# Shaping a minibinder interface on the leucine-responsive regulatory protein

The target is the leucine-responsive regulatory protein of Klebsiella, a bacterial transcription regulator.

Target sequence: MKLDAWDKKILQHLQHSNRLSQREIADLVSLSPSAVNRRIAALEEAGVVKTNVSIVDASKVGRPITIMVQVTIENERLDLLEEDKQRFVNCPQVQQVYYVTGDFDFLLVVNVRDMAEYEVLTRDLFFASGNIKSFRTIVSMQNAKQEMTVMIE

Starting minibinder, 63 residues: MSVEERWEALLEIAAKLLAFIEKKGNAGENYIEIDFNPKNASIRLEGTPEVQAYFRELLRRLQ

Predicted complex (target, then binder):
């Protein structure tokens, strides 16, 4: 799907608030409400808009500790790699999973209540698997910026 | 002690460090990293002198 200037403007507004009405967006981008609705539907169908959700501050719902985990796997065989990836992806406390280049294989971002919850989490994610060679736990001391928005020009 | 028991003990130290840092209000001046592999677990703190002194006391108790 090719994005035109109108699509890009709509996306910019949607990223900052999903509570704007179609009429409010229409006024902002100089289109009719029906044209905005049709464009948003097309963007959703094409997967340009992945989902419509509220973003929750984890610290205000009892999970104030953010941890980045660098994971090195033992065997990069595709079936074992996929098993590890799915285990990470399916864990509710794991917010983000990246398969990366460099000195380790996965970067995880997790949110937990305390270090005791993290200990239990590491048992399920890392110790229960035979394929985890090592992992490094880096505690975020301040989430200075934690956004899901992307720059759209 | 086993590596897993050492891991658990280091996480308890990290929890105490986080509580101490929060009380002092200087979170951005401190860094905590904890490494695990089947042969060893280790913790590294880079921080203010006061937090470093507390860290050394916690490590001393771990033996």
């Amino acid at each position: 799907m090719k994005l035109d200037a109108w699509d890009k403007k709509i996306l910019q507004h949607l990223q900052h608030s999903n509570r704007l009405s179609q009429r409010e967006i229409a006024d902002l981008v100089s289109l009719s409400p029906s044209a905005v609705n049709r464009r948003i539907a097309a963007l959703e169908e094409a997967g340009v808009v992945k989902t419509n959700v509220s973003i929750v501050d984890a610290s205000k719902v009892g999970r104030p500790i953010t941890i980045m985990v660098q994971v090195t796997i033992e065997n990069e065989r595709l079936d074992l790699l996929e098993e590890d990836k799915q285990r990470f992806v399916n864990c509710p406390q794991v917010q983000q999973v990246y398969y990366v280049t460099g000195d380790f294989d996965f970067l995880l971002v997790v949110n937990v209540r305390d270090m005791a919850e993290y200990e239990v989490l590491t048992r399920d994610l890392f110790f229960a698997s035979g394929n985890i060679k090592s992992f490094r736990t880096i505690v975020s001391m301040q989430n200075a910026k934690q956004e899901m928005t992307v720059m759209i020009e | 002690m086993s590596v897993e028991e050492r891991w658990e003990a280091l996480l308890e130290i990290a929890a105490k460090l986080l509580a101490f840092i929060e009380k002092k209000g200087n979170a951005g001046e401190n860094y905590i990293e904890i490494d695990f592999n089947p042969k060893n677990a280790s913790i590294r703190l880079e921080g203010t002198p006061e937090v470093q002194a507390y860290f050394r006391e916690l490590l001393r108790r771990l033996q």

The site comprises a helical face, running from Met115 to Phe127, and a neighbouring strand, Lys133 to Val139, followed by Met141 in a loop. The starting binder lays its first helix across the helical face. Its first strand pairs with the target strand through backbone hydrogen bonds from binder Ile32, Ile34 and Phe36 to target Val139, Thr137 and Phe135, respectively.

All structures and binding outcomes here are computational predictions, and none has been measured. Each candidate is made from, and compared with, the best design so far, called the template. Mutations always refer to the binder.

## 1. Strand position 36

Here Phe36→Met lowers predicted binding. Methionine keeps the backbone hydrogen bond to target Phe135 and, like the original residue, lies against target Phe127 and Phe135. Since the partners are unchanged, the inference is that a flexible chain suits these two rings less well than a flat aromatic surface does.

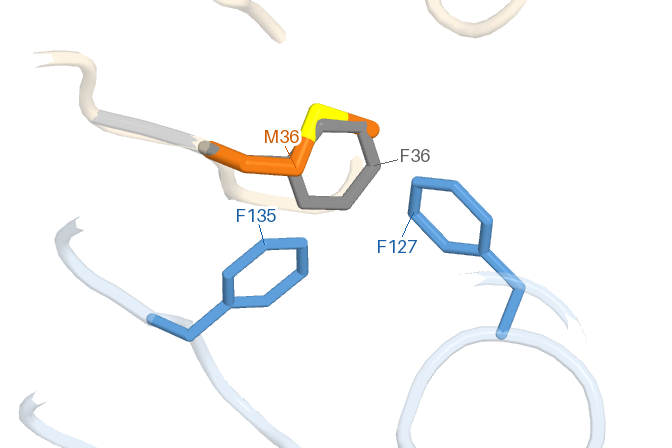
Phe36→Met beside target Phe127 and Phe135, with the old side chain gray, the new one orange and target residues blue. Here and below, any dashes link polar atoms that lie close in one sampled model; the description keeps to bonds found in a majority of the models.

## 2. Positions 8, 33, 35 and 36

If Glu8→Met, Glu33→Gln, Asp35→Arg and Phe36→Leu are introduced, binding is expected to weaken greatly. The candidate cannot be placed reliably, so only the old contacts offer guidance. Binder Glu8 forms a salt bridge with target Arg123, as Glu33 and Asp35 do with target Arg136. All three acids disappear, a positive charge arrives near Arg136, and position 36 loses its ring. Any of these could contribute.

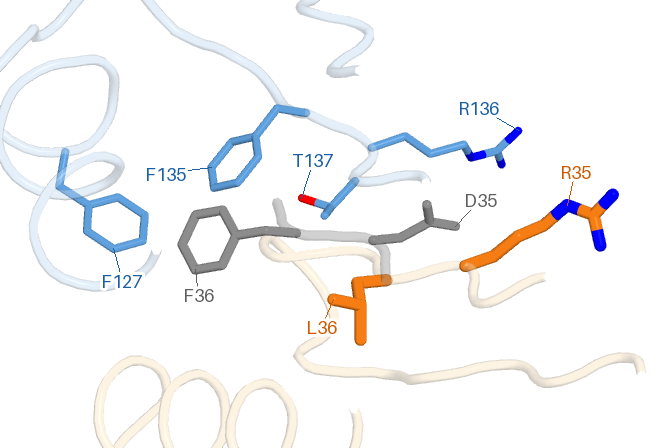
Phe36→Leu and Asp35→Arg, overlaid on the template's pose, with target Phe127, Phe135, Arg136 and Thr137.

## 3. Positions 8, 18 and 32

Upon Glu8→Ser, Leu18→Val and Ile32→Trp, the complex is predicted to form less readily. Its geometry is uncertain. In the template, Leu18 reaches target Met115, Val139 and Met141, while Ile32 rests on Val139. A shorter residue beside a much bulkier one may disturb this hydrophobic cluster, although the loss of Glu8's charge cannot be excluded.

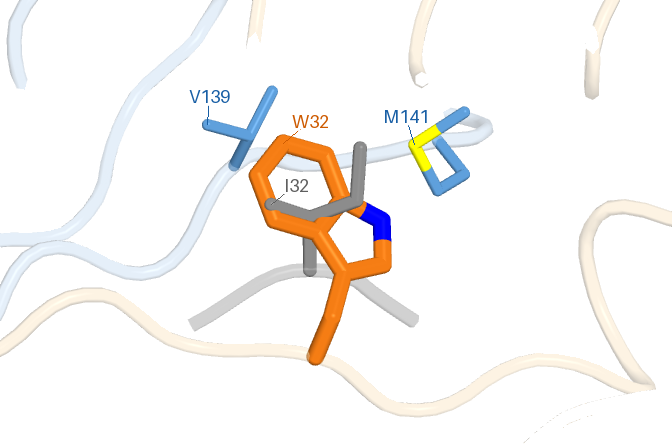
Ile32→Trp near target Val139 and Met141.

## 4. Positions 7, 18, 30 and 35

The binder with Trp7→Asn, Leu18→Met, Asn30→Ile and Asp35→Glu falls far below the template in predicted binding. No dependable arrangement emerges. Trp7 ordinarily contacts target Tyr118, Thr122, Phe127 and Phe135 and hydrogen-bonds to Thr122. A small, polar asparagine could hardly cover that surface, making it a plausible but unproven cause.

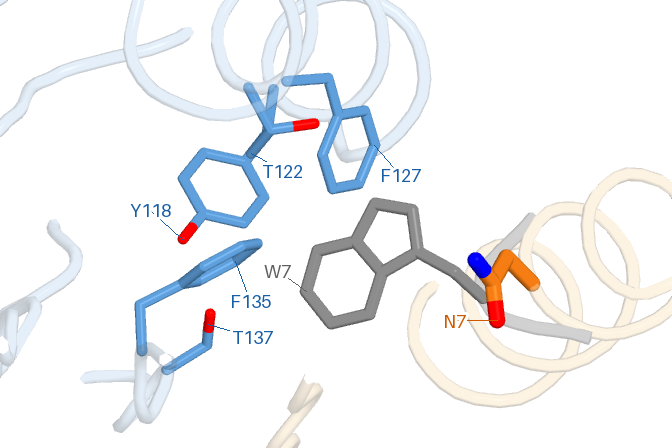
Trp7→Asn, overlaid on the template's pose, with target Tyr118, Thr122, Phe127 and Phe135.

## 5. Positions 4, 8, 33 and 35

Here Glu4→Lys, Glu8→Gln, Glu33→Asp and Asp35→Gly reduce predicted binding. The binder's position is unresolved. Of the two acids that engage target Arg136, one is shortened and the other replaced by glycine, which also tends to destabilize strands. These changes may matter, but they cannot be separated from the two in the helix.

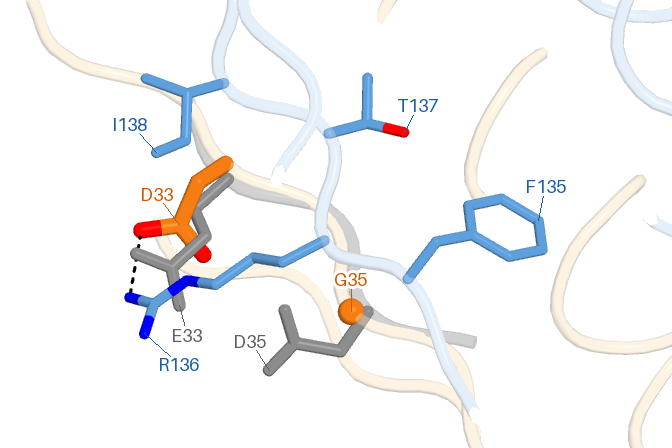
Glu33→Asp and Asp35→Gly opposite target Phe135, Arg136, Thr137 and Ile138.

## 6. Positions 14, 18, 30 and 33

If Ala14→Ile, Leu18→Ile, Asn30→Tyr and Glu33→Trp are introduced, expected binding drops sharply. Again the model settles on no trustworthy placement. Ala14 and Asn30 only graze target Met115 and Met141, respectively, but light contact need not mean spare room. Crowding, a reshaped position 18 and the removal of a salt bridge to target Arg136 are all possible explanations.

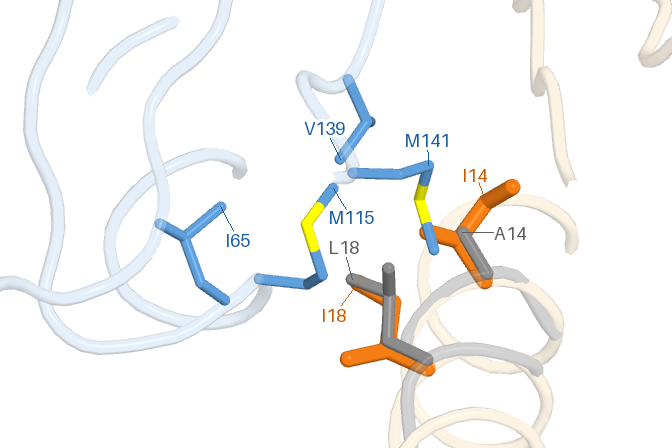
Leu18→Ile and Ala14→Ile near target Ile65, Met115, Val139 and Met141.

## 7. Helix position 11

Upon Leu11→Val, the modelled complex forms about as readily as before. Leucine lies against target Tyr118 and Glu119; valine keeps Glu119 and exchanges Tyr118 for Met115. One hydrophobic contact apparently compensates for the other, and the template stays unchanged.

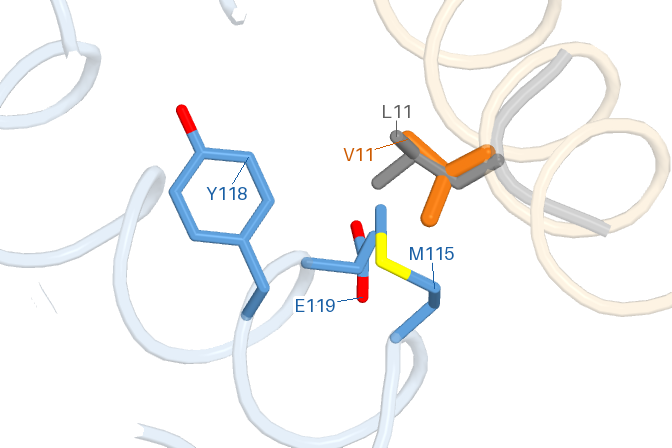
Leu11→Val among target Met115, Tyr118 and Glu119.

## 8. Strand position 36

The binder with Phe36→Trp is predicted to outbind the template by a wide margin. Tryptophan preserves the backbone hydrogen bond and the packing on target Phe127 and Phe135, and it also reaches target Ser134. Together with the methionine result, this suggests that the patch rewards a broad aromatic surface. This candidate becomes the template.

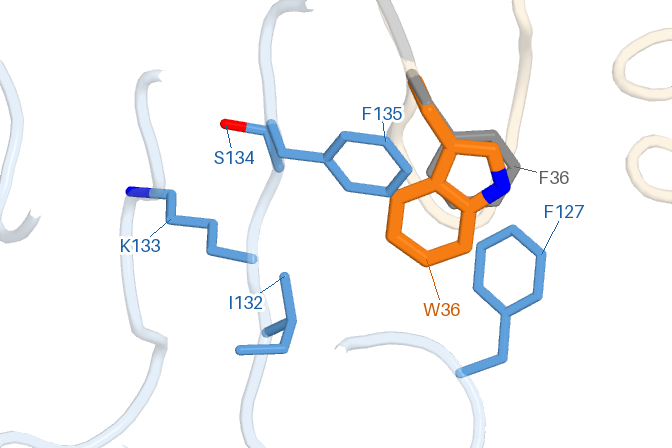
Phe36→Trp with target Phe127, Ile132, Lys133, Ser134 and Phe135.

## 9. Strand position 30

Here Asn30→Asp weakens computed binding. Both residues merely brush target Met141, so the contacts do not explain the difference. An uncompensated charge beside a nonpolar side chain is one possible cost. Asn30 is retained.

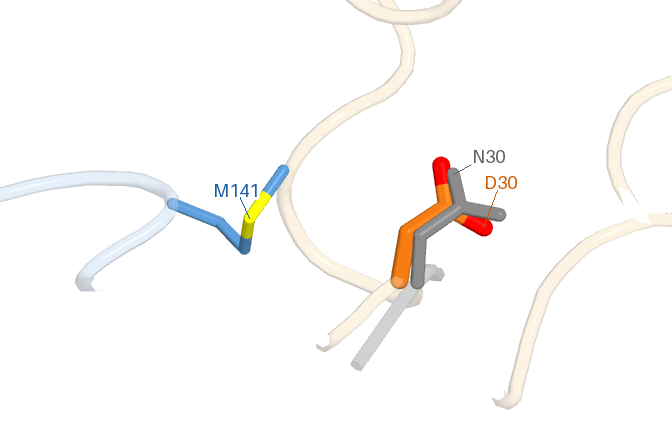
Asn30→Asp beside target Met141.

## 10. Positions 4, 11 and 33

If Glu4→Arg, Leu11→Val and Glu33→Gln are introduced, binding is expected to improve. Arg4 settles against target Phe127, despite approaching the like-charged Arg123. Val11 contacts target Met115 instead of Tyr118 and Glu119, and Gln33 stays on target Arg136 without a salt bridge. Binder Trp7 loses its hydrogen bond to target Thr122, and binder Ile34 its packing on Thr137.

Arginine's long side chain suits an aromatic neighbour and may outweigh these losses, but its contribution is not isolated. All three mutations are carried forward.

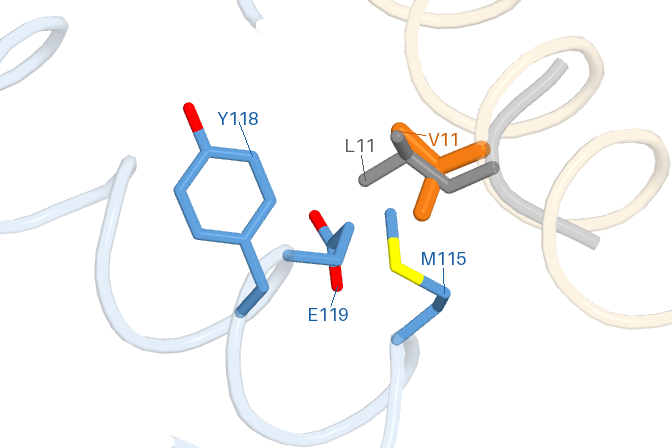
Leu11→Val with target Met115, Tyr118 and Glu119.

## 11. Positions 8, 15 and 30

Upon Glu8→Asn, Ala15→Gly and Asn30→Thr, the complex is predicted to form about as readily. Asn8 remains against target Glu119 without the like-charge pairing. Gly15 largely withdraws from target Met115, which binder Ala14 now contacts, and Thr30 meets target Met141 more fully. The changes may offset one another or may each matter little. None is kept.

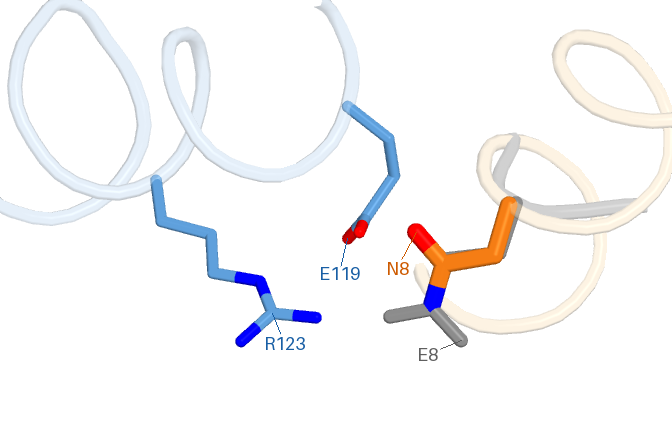
Glu8→Asn near target Glu119 and Arg123.

## 12. Strand position 30

The binder with Asn30→Thr alone matches the template in predicted binding. Threonine again turns a glancing contact with target Met141 into real packing, with no evident benefit. This position seems to accept either small neutral residue more easily than aspartate, and Asn30 remains.

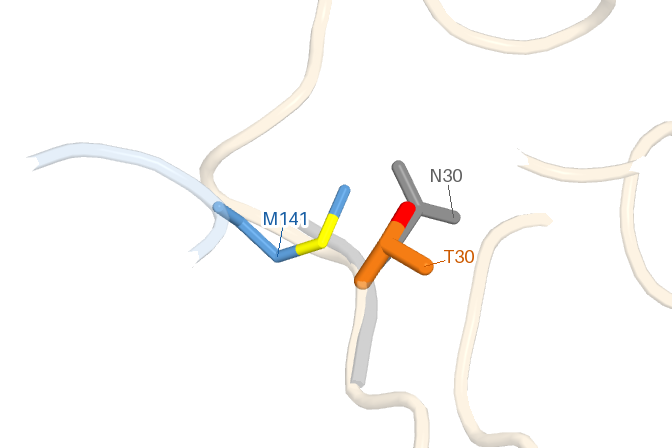
Asn30→Thr beside target Met141.

## 13. Positions 7, 8 and 26

Here Trp7→Phe, Glu8→Asn and Asn26→Pro keep predicted binding steady. Phe7 gives up target Tyr118 but retains Thr122, Phe127 and Phe135. Asn8 replaces a like-charge encounter with a hydrogen bond to target Glu119, while loop position 26 makes no lasting contact in either form. The smaller ring appears sufficient in this combination, and the template stands.

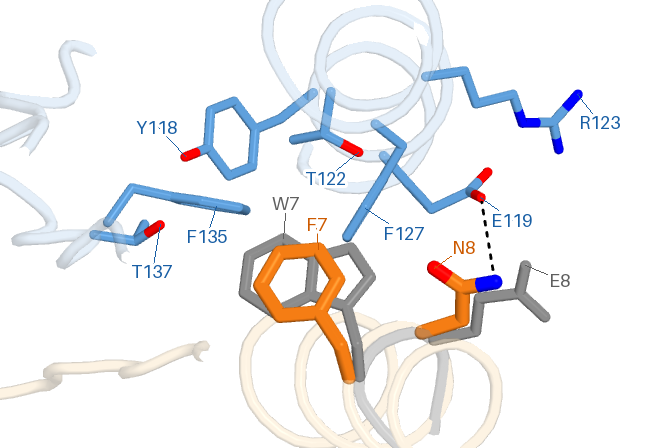
Trp7→Phe and Glu8→Asn with target Tyr118, Glu119, Thr122, Phe127 and Phe135.

## 14. Positions 15, 21, 29 and 51

If Ala15→Gly, Ile21→Arg, Glu29→Val and Val51→Ala are introduced, modelled binding strengthens. Arg21 packs against target Met141, as isoleucine does, and adds a hydrogen bond to its backbone. Val29 skims the same residue, while position 51, in the second helix, stays off the interface. As Gly15 recedes from target Met115, binder Ala14 takes up that contact, and binder Leu18 trades Met141 for target Ile65.

The new hydrogen bond is an attractive explanation, but the repacking could also contribute. All four mutations enter the template.

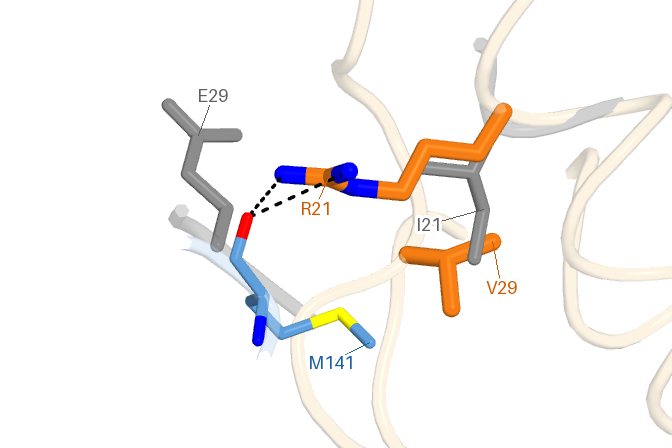
Ile21→Arg and Glu29→Val around target Met141.

## 15. Helix position 7

Upon Trp7→Phe alone, the complex is expected to form about as readily. In this template Trp7 again hydrogen-bonds to target Thr122. Phenylalanine forfeits that bond and the contact with target Tyr118 but still covers Thr122, Phe127 and Phe135. Hydrophobic coverage therefore seems more important than the hydrogen bond. Trp7 is retained.

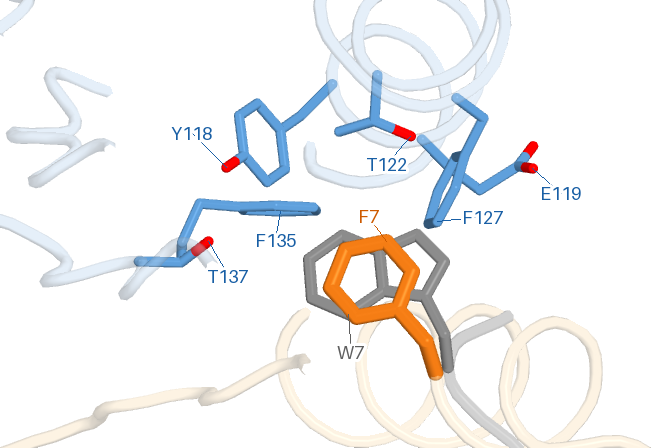
Trp7→Phe with target Tyr118, Thr122, Phe127 and Phe135.

## 16. Loop position 38

The binder with Pro38→Gln is level with the template in computed binding. Proline lightly touches target Lys133, and glutamine adds only an equally faint contact with Ile132. The position appears peripheral, and the mutation is not adopted.

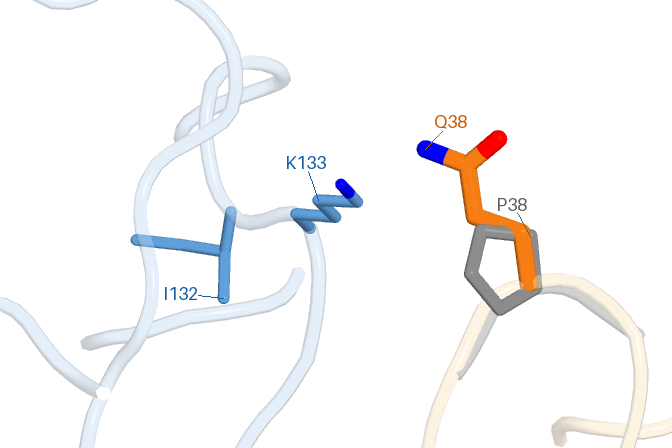
Pro38→Gln near target Ile132 and Lys133.

## 17. Positions 4, 7, 11 and 21

Here Arg4→Glu, Trp7→His, Val11→Leu and Arg21→Ala lower predicted binding. Glu4 still contacts target Phe127, and Leu11 returns from target Met115 to Tyr118. His7, however, keeps only target Phe135, and Ala21 loses both its packing and its hydrogen bond at target Met141. Binder Leu18 and Val29 close in on Met141, apparently without making up the deficit. Positions 7 and 21 are the likeliest causes, though neither is isolated.

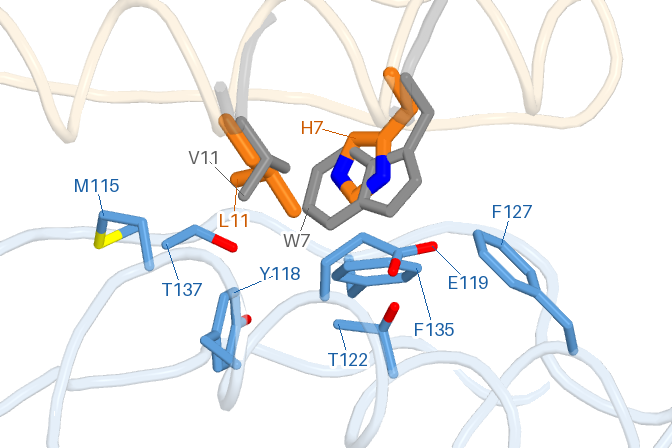
Trp7→His and Val11→Leu with target Met115, Tyr118, Thr122, Phe127 and Phe135.

## 18. Positions 8, 33, 35 and 38

If Glu8→Leu, Gln33→Met, Asp35→Glu and Pro38→Phe are introduced, binding is predicted to weaken. Leu8 and Met33 keep their respective contacts with target Glu119 and Arg136. Glu35 preserves the salt bridge to Arg136 but no longer packs against it, and binder Val11 loses Glu119. Phe38 only skirts target Glu74, Ile132 and Lys133. The added nonpolar groups thus gain little contact, mostly beside charged residues, which may explain the decline. The template is unchanged.

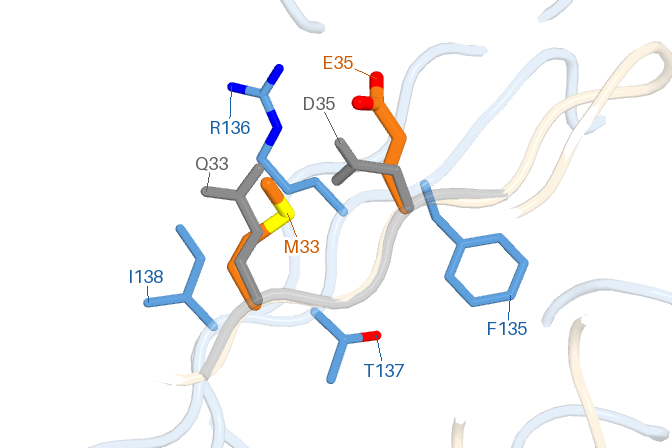
Gln33→Met and Asp35→Glu opposite target Phe135, Arg136, Thr137 and Ile138.

## The resulting design and the target's preferences

The best design is candidate 14, which has a confidently modelled interface and far better predicted binding than the start. It carries Phe36→Trp from candidate 8; Glu4→Arg, Leu11→Val and Glu33→Gln from candidate 10; and Ala15→Gly, Ile21→Arg, Glu29→Val and Val51→Ala.

Final sequence: MSVRERWEALVEIAGKLLAFREKKGNAGVNYIQIDWNPKNASIRLEGTPEAQAYFRELLRRLQ

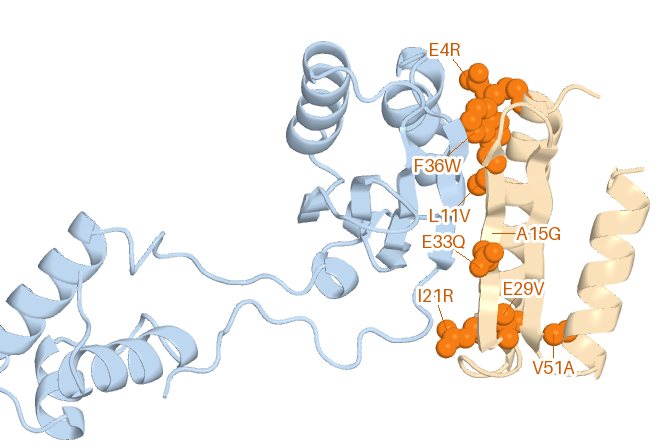
The final complex, with the target pale blue, the binder pale orange and side chains that differ from the start as orange spheres.

Above all, the predictions favor aromatic coverage of target Phe127 and Phe135. Tryptophan at binder position 36 is the only individually demonstrated gain in the models, while position 7 accepts tryptophan or phenylalanine. These residues accompany strand pairing through binder positions 32, 34 and 36, and aliphatic packing on target Met115 and Val139 by valine or leucine at 11, Leu18 and Ile32.

At the margins, the favored design places Asp35 against target Arg136, Arg21 at the Met141 backbone and Arg4 on Phe127, and it manages without an acid at 33. These preferences rest on combined mutations and are less certain. Positions 8, 30 and 38 tolerate certain neutral polar residues.

The predictions argue against methionine at 36 and aspartate at 30. More tentatively, they discourage smaller polar residues at 7, replacing Leu18 or Asp35, truncating Arg21, and adding hydrophobic bulk at 14, 30, 32, 33 or 38.